The target is CheW, a coupling protein of bacterial chemotaxis, and the binder is a nanobody. The site spans several CheW strands, the loops beside them and the edge of a helix. All structures and binding effects here are computed, and none is measured.

Target sequence: MSTLQKEQYIELAVGQETCAIRIEEVHEIIKMLSITDIPFSRNEVKGVVNLRGKVVCVMSLRNLLGMPDEPHTRATRIVVVRYRDEFVGLIVDKVNKVTTYGEIHPPSSGQGRGREGVFMGIGQREDQLIGILKLEEILGG

Starting nanobody: QVQLVESGGGLVQPGRSLRLSCAASGYSVSSNTMAWYRQAPGKQRELVASIDSGGSTKYADSVKGRFTISRDNGKNTVYLQMNSLKPEDTAVYYCNVYLWGYWGQGTQVTVSS

Computed backbone of the complex, before any changes:
């Protein structure tokens, strides 16, 4: 069996940066829905949405990466991911394309703003570096 | 392999200038946001300046008007021009690929009379 099969990723815009998530972790991508606030939640937790009768928690990917929020636009999306049989929505500035990476670099060992632990690797497409998100670090505790 | 190498640090008197360089290899400095950070002894690392892929710059309040970040795509290098240096600017300066956590080894800047 060949090990050259490339895993597919969906690229997400967050501010001026591009992140990626493995496509297998994405359940669906939806436009913004009305968000119901949750008392006493962390800043990155924006509340819950009603996804066809299911209550799904939504979080700001900007805030999870230490970036301030910006007003939503027509391009703003909720990327609903599956993690340990739960659905969580990630609010992102834009959903770009599905791609593969020929080269994935190891993530940094944590010298910085403290956000390096949220990546499982750094993909490279041409000359651009793209952070591949580690959902268990972003969503876990 | 992504590598960043800082240079240009040294010991200077207050009021003088230094220009730091960050030579990058393994990717293009024009394709990602690049940043300069500094860390003084016993303090947390702080953002000094950044330049995004579109050329828009941001600066910490403590350095505005004195420091200028720029890049030369032909040399794949990012610069920090530091004018009117103060003792408070004494630190190890690091360049980095913003958010992705690739750091150079740093270059020491010491401003002392």
């Amino acid at each position: 069996m060949s090990t050259l099969q490339k895993e597919q990723y969906i690229e997400l815009a967050v501010g001026q940066e591009t992140c990626a998530i493995r496509i297998e972790e994405v359940h669906e991508i939806i436009k913004m829905l009305s968000i119901t606030d949750i008392p006493f939640s962390r800043n990155e937790v924006k509340g819950v949405v009603n996804l066809r009768g299911k209550v799904v928690c939504v979080m700001s990917l900007r805030n999870l990466l230490g970036m301030p929020d910006e007003p939503h636009t027509r391009a703003t999306r909720i990327v609903v991911v599956r993690y340990r049989d739960e659905f969580v929505g990630l609010i992102v500035d834009k959903v770009n394309k599905v791609t593969t990476y020929g080269e994935i670099h190891p993530p940094s060992s944590g010298q910085g703003r403290g956000r390096e632990g949220v990546f499982m690797g750094i993909g490279q497409r041409e000359d651009q570096l793209i952070g591949i998100l580690k959902l268990e670090e972003i969503l876990g505790g | 392999q992504v590598q960043l190498v800082e240079s240009g640090g040294g010991l200077v008197q207050p009021g003088r200038s230094l220009r730091l360089s960050c030579a990058a290899s393994g990717y293009s400095v024009s394709s990602n946001t690049m940043a300069w950070y500094r860390q003084a002894p016993g303090k947390q690392r702080e953002l000094v300046a950044s330049i995004d892929s579109g050329g828009s710059t941001k600066y910490a309040d403590s350095v505005k008007g004195r420091f200028t970040i720029s890049r030369d795509n032909g040399k794949n290098t990012v610069y920090l021009q530091m004018n009117s240096l103060k003792p408070e600017d004494t630190a190890v300066y690091y360049c980095n690929v913003y958010l992705w956590g690739y750091w150079g080894q740093g270059t020491q800047v010491t401003v002392s009379s």

Numbering runs sequentially along each chain, without an antibody scheme. Edits are always in the binder. Each mutant is compared with the baseline, the best design so far, which changes only when a mutant beats it.

Problem: Binder Ser28 pairs backbones with target Asp127, Val29 has no steady partner, Asn32 hydrogen-bonds to target Leu129's backbone, and Asp52 touches target Gln16. Does p.Ser28Thr/p.Val29Ile/p.Asn32Thr/p.Asp52Asn leave binding intact?

Solution: No, predicted binding is badly impaired, and the mutant cannot be placed reliably. The shorter Thr32 may miss the backbone that asparagine reaches.

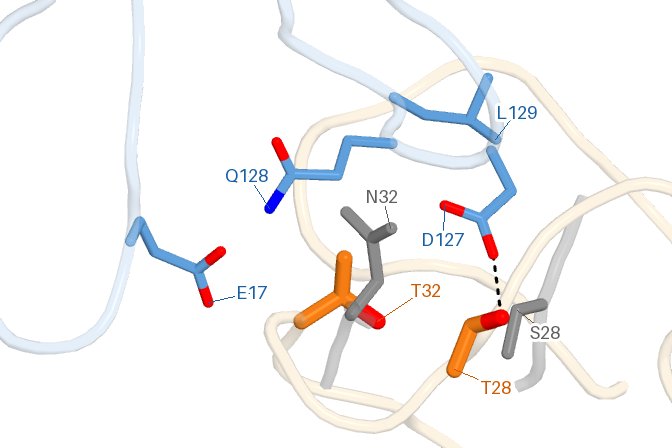
Edits p.Asn32Thr/p.Ser28Thr near target Asp127 and Leu129, with old side chains gray, new ones orange and target residues blue. Here and below, any dashes link polar atoms that lie close in one sampled model; the text follows the consensus of the predictions, so the two can differ.

Problem: Gly26's backbone bonds to target Gln124, Ser31 touches target Gln128, Thr33 bonds to target Glu17, and Tyr102 to target Pro106's backbone. Does p.Gly26Leu/p.Ser31Trp/p.Thr33Leu/p.Tyr102Asp gain or lose affinity against the baseline?

Solution: It loses much predicted affinity, and its placement is uncertain. Leu33 has no hydroxyl for the glutamate, and Asp102 cannot donate a hydrogen bond to a backbone carbonyl; either could matter.

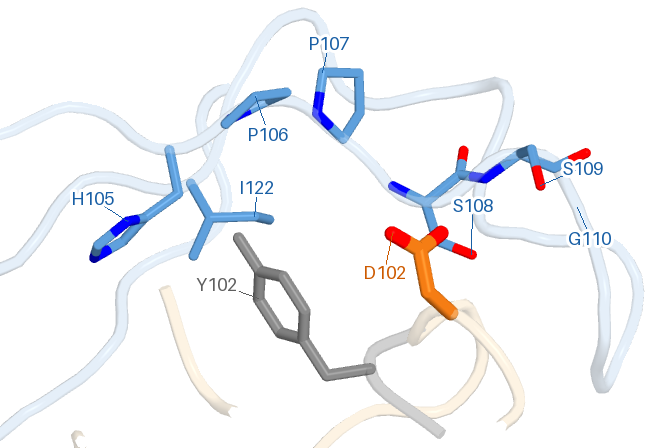
Edit p.Tyr102Asp, overlaid on the baseline pose, near target Pro106 and Ile122.

Problem: Ser28 meets target Asp127, while Thr33 and Tyr98 meet target Glu17. Trp100 lies against a broad patch including target Phe119, Ile122 and Leu129. What does p.Ser28Asn/p.Thr33Arg/p.Tyr98Val/p.Trp100Met do to complex formation?

Solution: Complex formation is predicted to be strongly disfavoured, with no dependable new contacts. Arginine complements glutamate in charge but may be too long for position 33, and two aromatic rings disappear alongside it.

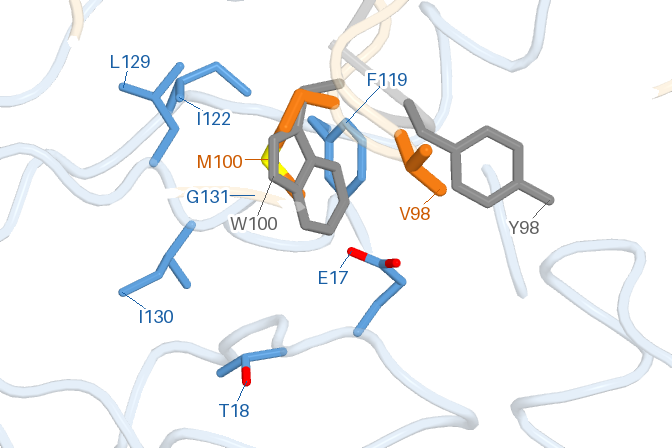
Edits p.Trp100Met/p.Tyr98Val near target Glu17, Phe119 and Leu129.

Problem: Gly26, Ser28, Asp52 and Leu99 meet target Gln124, Asp127, Gln16 and Glu17, respectively. Does p.Gly26Asn/p.Ser28Leu/p.Asp52Asn/p.Leu99Ile hurt or help binding?

Solution: It hurts predicted binding greatly, leaving the pose unresolved. Isoleucine branches nearer the backbone than leucine and might fit poorly, but the contacts single out no cause.

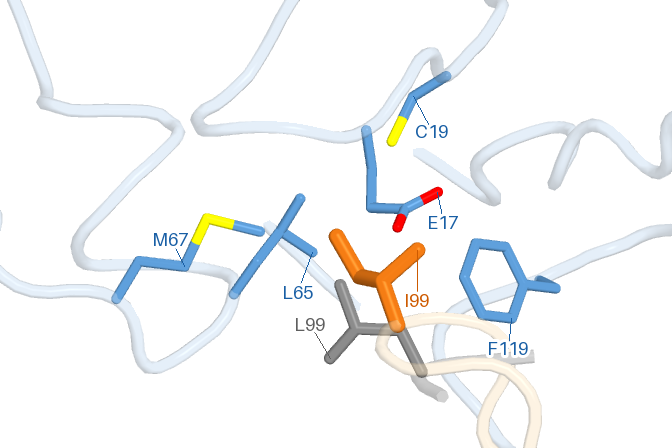
Edit p.Leu99Ile near target Glu17, Leu65 and Met67.

Problem: Tyr27 and Asn32 rest against target Leu129, and Thr33 and Tyr98 against target Glu17. Does p.Tyr27His/p.Asn32Thr/p.Thr33Pro/p.Tyr98Phe gain or lose affinity?

Solution: Predicted affinity falls sharply, and no trustworthy complex emerges. The hydrogen-bonding side chains at 32 and 33 are both replaced, and proline may also distort the CDR1 loop.

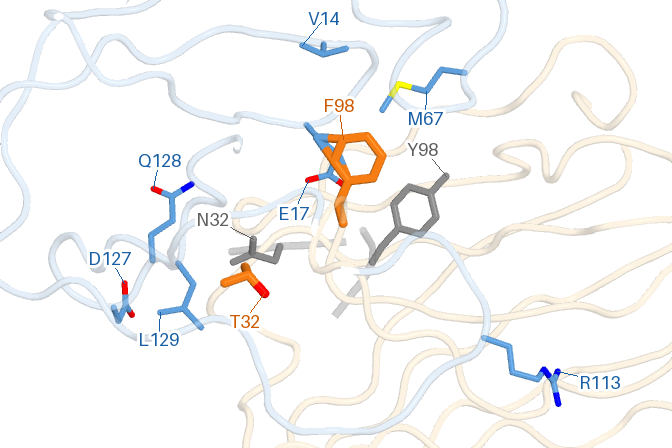
Edits p.Tyr98Phe/p.Asn32Thr near target Glu17 and Leu129.

Problem: Tyr27 and Tyr102 both touch target Leu129, while Tyr98 and Leu99 touch target Glu17. Does p.Tyr27Gly/p.Tyr98Trp/p.Leu99Ala/p.Tyr102Thr leave binding intact?

Solution: No, modelled binding is far weaker and the docking is unclear. Three side chains shrink, probably removing packing that a larger ring at 98 cannot replace.

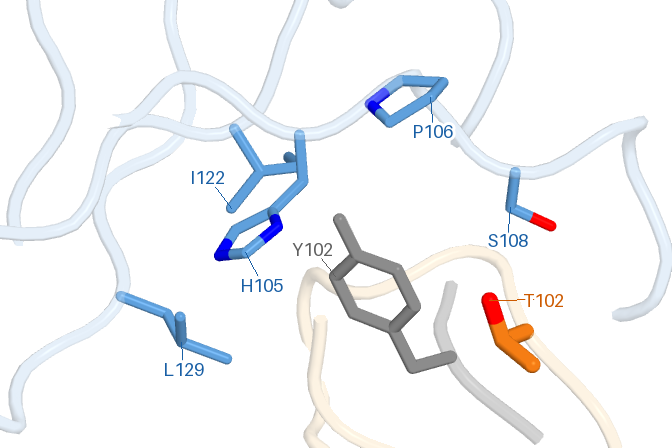
Edit p.Tyr102Thr, overlaid on the baseline pose, near target Pro106, Ile122 and Leu129.

Problem: In CDR1, Ser31 touches target Gln128 and Asn32 bonds to the adjacent Leu129 backbone. Does p.Ser31Arg/p.Asn32Met gain or lose affinity against the baseline?

Solution: It loses heavily in predicted affinity and finds no settled position. Methionine lacks the amide that suits an exposed strand backbone, though the bulk of Arg31 could contribute too.

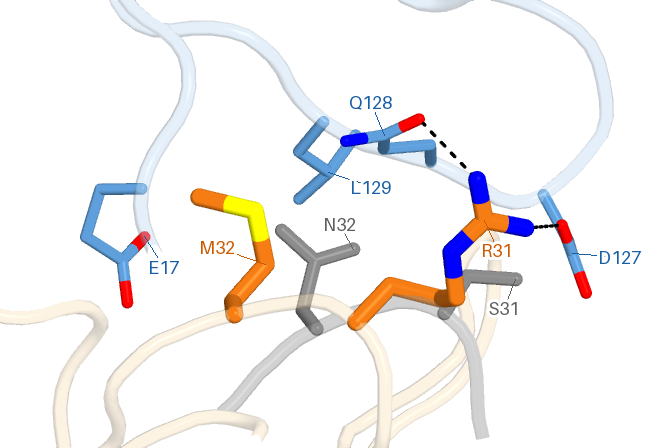
Edits p.Asn32Met/p.Ser31Arg near target Gln128 and Leu129.

Problem: Tyr27 in CDR1 leans on target Leu129, and Tyr98 in CDR3 on target Glu17. How does p.Tyr27Val/p.Tyr98Leu affect complex formation?

Solution: It is predicted to be much less favourable, with no reliable geometry. Both replacements are hydrophobic, so the size or flat shape of one or both rings may be what counts.

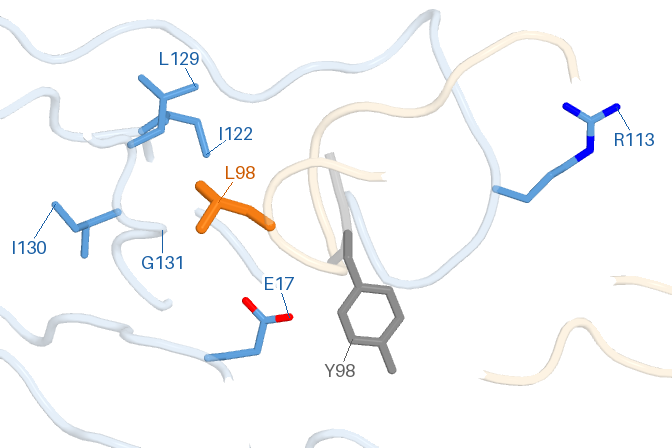
Edit p.Tyr98Leu near target Glu17 and Leu129.

Problem: Tyr27 touches target Leu129, Asp52 target Gln16, Leu99 target Glu17, and Tyr102 target Pro106, Ile122 and Leu129. Does p.Tyr27Val/p.Asp52Trp/p.Leu99Glu/p.Tyr102Leu hurt or help?

Solution: It hurts predicted binding, plainly though less severely than earlier mutants, and its pose is doubtful. Glu99 would put like charge beside target Glu17. The contacts do not explain the milder loss.

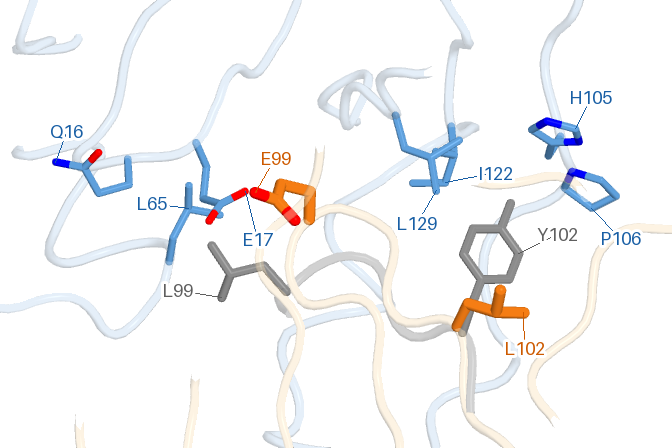
Edits p.Tyr102Leu/p.Leu99Glu, overlaid on the baseline pose, near target Glu17, Pro106 and Ile122.

Problem: Tyr27 contacts target Leu129, as does Tyr102, which also bonds to target Pro106's backbone. Does p.Tyr27Trp/p.Tyr102Ser gain or lose affinity?

Solution: It loses a great deal of predicted affinity and cannot be positioned with confidence. Serine keeps a hydroxyl but probably lacks the reach to use it, and has no ring to cover the hydrophobic surface.

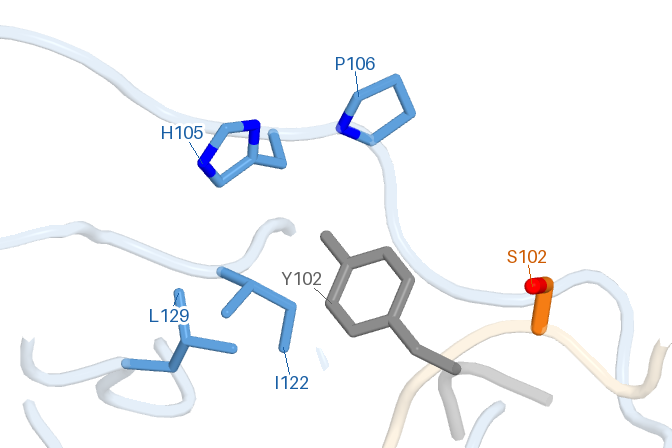
Edit p.Tyr102Ser, overlaid on the baseline pose, near target Pro106, Ile122 and Leu129.

Problem: In CDR3, Val97 and Tyr102 touch target Leu129, while Tyr98 and Leu99 touch target Glu17. Does p.Val97Leu/p.Tyr98Ser/p.Leu99Met/p.Tyr102Asn leave binding intact?

Solution: No, predicted binding suffers severely, and the interface is undefined. Swapping both tyrosines for small polar residues probably strips away much of this loop's packing surface.

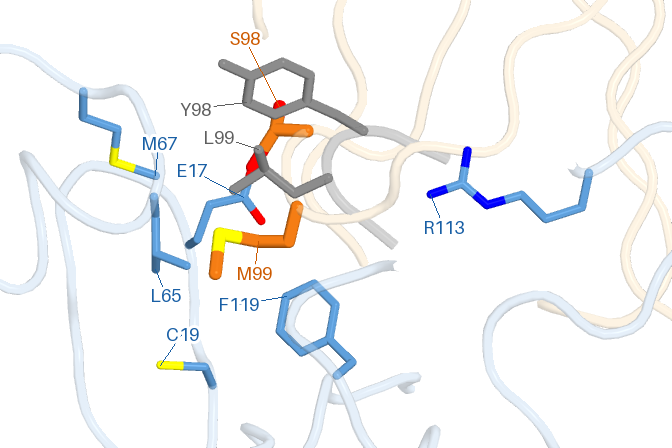
Edits p.Leu99Met/p.Tyr98Ser near target Glu17, Met67 and Phe119.

Problem: Asn32 bonds to target Leu129's backbone, and Asp52 in CDR2 touches target Gln16. Does p.Asn32Thr/p.Asp52Asn gain or lose affinity against the baseline?

Solution: It shows a large predicted loss, without a credible pose. This pair from the first mutant is thus damaging even without the other two edits. The asparagine's hydrogen bond is the likelier casualty, but neither edit is tested alone.

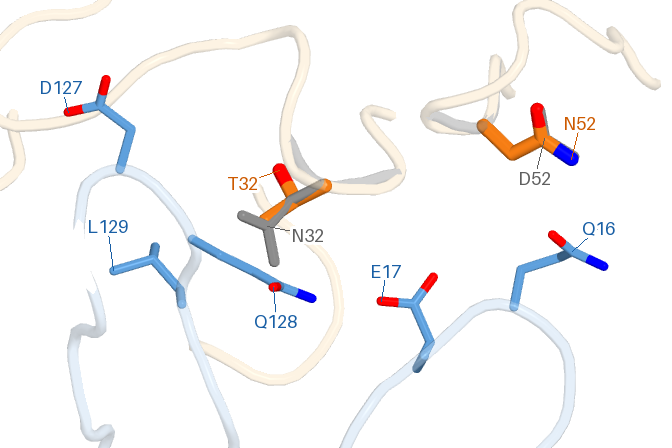
Edits p.Asn32Thr/p.Asp52Asn, overlaid on the baseline pose, near target Gln16 and Leu129.

Problem: Ser31 sits against target Gln128, and Leu99 against target Glu17. What does p.Ser31Gly/p.Leu99Ala do to complex formation?

Solution: Complex formation is predicted to be strongly disfavoured, and the orientation is uncertain. Alanine may leave a gap, while glycine may loosen CDR1.

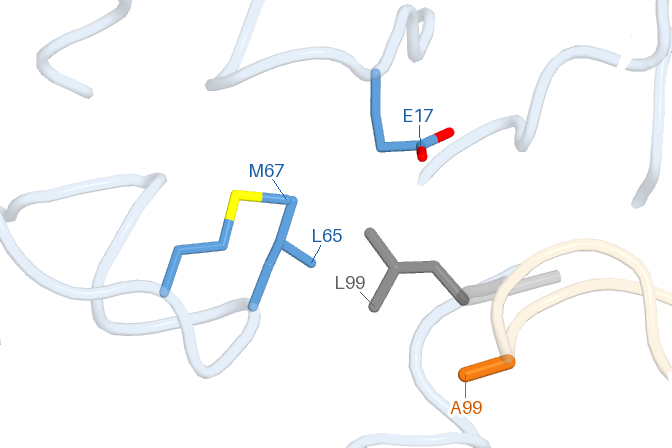
Edit p.Leu99Ala near target Glu17, Leu65 and Met67.

Problem: Tyr27 touches target Leu129, and Tyr102 spans target Pro106, Ile122 and Leu129. Does p.Tyr27Val/p.Tyr102Arg hurt or help?

Solution: It hurts predicted binding badly and yields no firm placement. Arginine can donate hydrogen bonds, but its charge probably suits this hydrophobic patch poorly, and Val27 offers less surface than a ring.

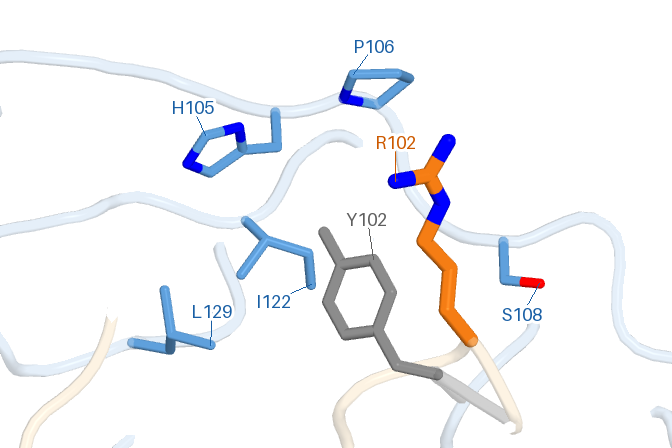
Edit p.Tyr102Arg near target Pro106, Ile122 and Leu129.

Problem: Gly26's backbone bonds to target Gln124, Tyr27 touches target Leu129, Ser28 pairs backbones with target Asp127, and Asp52 touches target Gln16. Does p.Gly26Pro/p.Tyr27Trp/p.Ser28Arg/p.Asp52Gln gain or lose affinity?

Solution: It gains predicted affinity, and all four edits enter the baseline. Pro26 gives up the Gln124 bond and rests on target His105. Trp27, Arg28 and Gln52 keep their predecessors' contacts. Leu99 now reaches target Met67, while Val2 and Tyr102 slip off target Leu129.

Proline may stiffen CDR1, tryptophan offers a broader ring, and arginine brings positive charge near an aspartate, although no salt bridge is seen. None can take sole credit. Since Trp27 is tolerated here, the earlier loss with p.Tyr27Trp/p.Tyr102Ser more likely stems from Ser102.

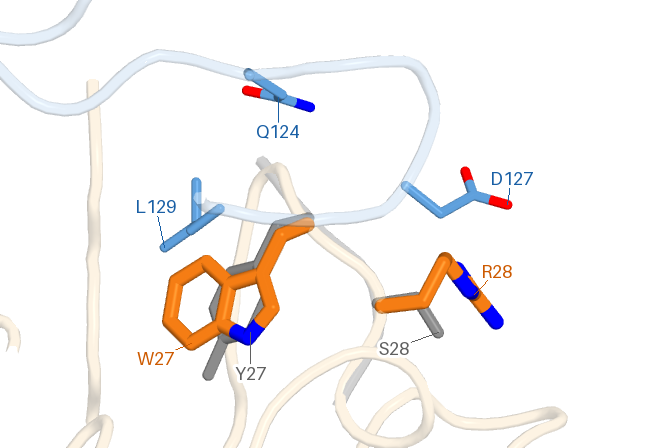
Edits p.Tyr27Trp/p.Ser28Arg near target Gln124, Asp127 and Leu129.

Problem: Gln52 touches target Gln16. Trp100 covers target Glu17 to Cys19, Phe119, Ile122 and Leu129 to Gly131, and bonds to the Leu129 backbone. Does p.Gln52Asp/p.Trp100Leu leave binding intact?

Solution: Yes, and predicted binding improves, so this becomes the baseline. The restored Asp52 only grazes target Gln16. Leu100 loses the hydrogen bond and keeps just target Phe119, Ile122 and Leu129. Leu99 adds target Leu65 and Phe119, and Val2 regains target Leu129 as Val97 leaves it.

The smaller leucine may let its neighbour settle into the hydrophobic surface, though the reversion at 52 could contribute. Size alone is no guarantee, since Met100 belongs to an earlier losing combination.

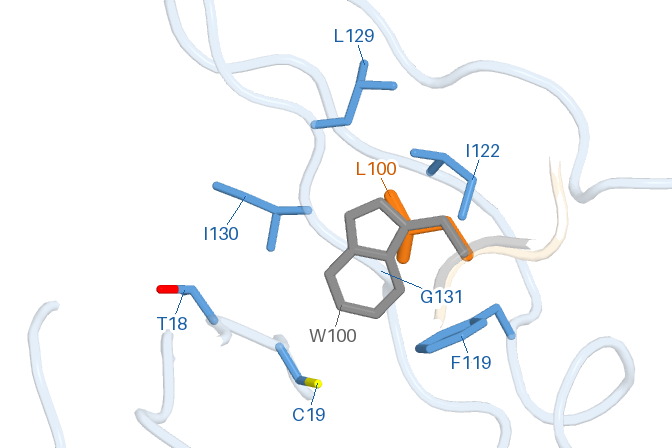
Edit p.Trp100Leu near target Phe119, Ile122 and Leu129.

Problem: Asn32 bonds to target Leu129's backbone, and Gly101's backbone bonds to target Ser108. Does p.Asn32Leu/p.Gly101Arg gain or lose affinity against the baseline?

Solution: It loses much predicted affinity, with no dependable pose, so the baseline stands. Leucine resembles asparagine in shape but cannot make its side-chain hydrogen bond. Arg101 may also crowd the loop or repel target Arg113.

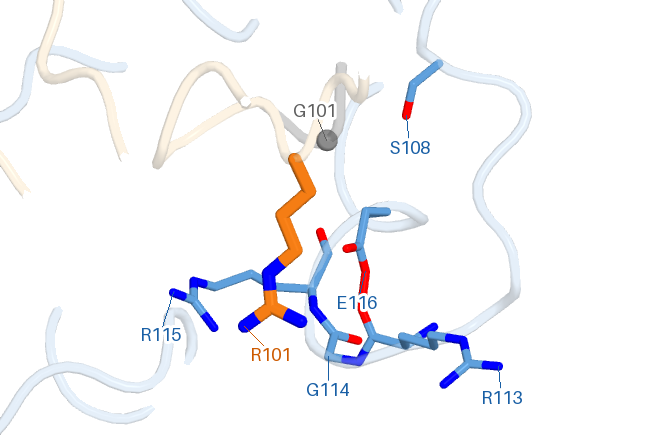
Edit p.Gly101Arg, overlaid on the baseline pose, near target Ser108, Arg113 and Arg115.

The best design overall carries p.Gly26Pro/p.Tyr27Trp/p.Ser28Arg/p.Trp100Leu. It is predicted to bind far better than the start, though its modelled interface is only moderately certain.

Final nanobody: QVQLVESGGGLVQPGRSLRLSCAASPWRVSSNTMAWYRQAPGKQRELVASIDSGGSTKYADSVKGRFTISRDNGKNTVYLQMNSLKPEDTAVYYCNVYLLGYWGQGTQVTVSS

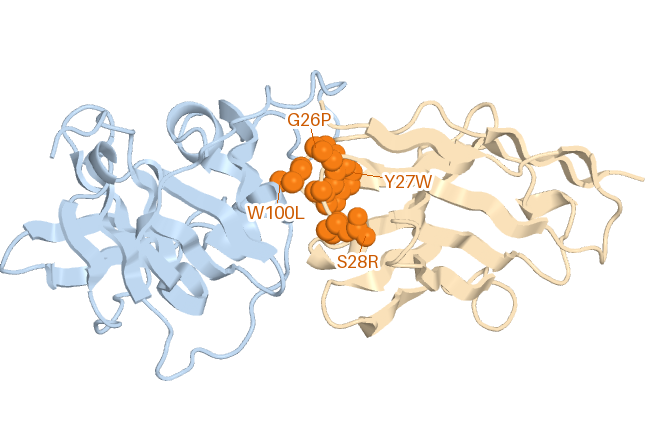
The whole final complex, with the target pale blue, the binder pale orange and side chains differing from the start as orange spheres.

The predictions favour a binder that covers CheW's hydrophobic surface and hydrogen-bonds along its edges. In CDR3, leucines at 99 and 100 together cover target Leu65, Met67, Phe119, Ile122 and Leu129. Gly101 bonds to target Ser108, and Tyr102 combines a ring against target Ile122 and Leu129 with a bond to the Pro106 backbone. Tyr98 lies against target Glu17.

In CDR1, they favour a large aromatic at 27 and an amide at 32, both facing target Leu129, and a small hydroxyl at 33 for target Glu17. Arg28 and Ser31 bond to the target's Asp127 backbone. Pro26 arrives with an improvement but has no steady final contact, and position 52 contributes little direct contact.

The predictions argue against replacing Ser31, Asn32, Thr33, Tyr98, Leu99 or Tyr102, or removing the large ring at 27, although all that evidence comes from combined edits. More positive charge near target Arg113 also looks risky, since binder Arg45 already lies close to it. Bulk is not a goal in itself: at 100, the best modelled design uses a compact leucine.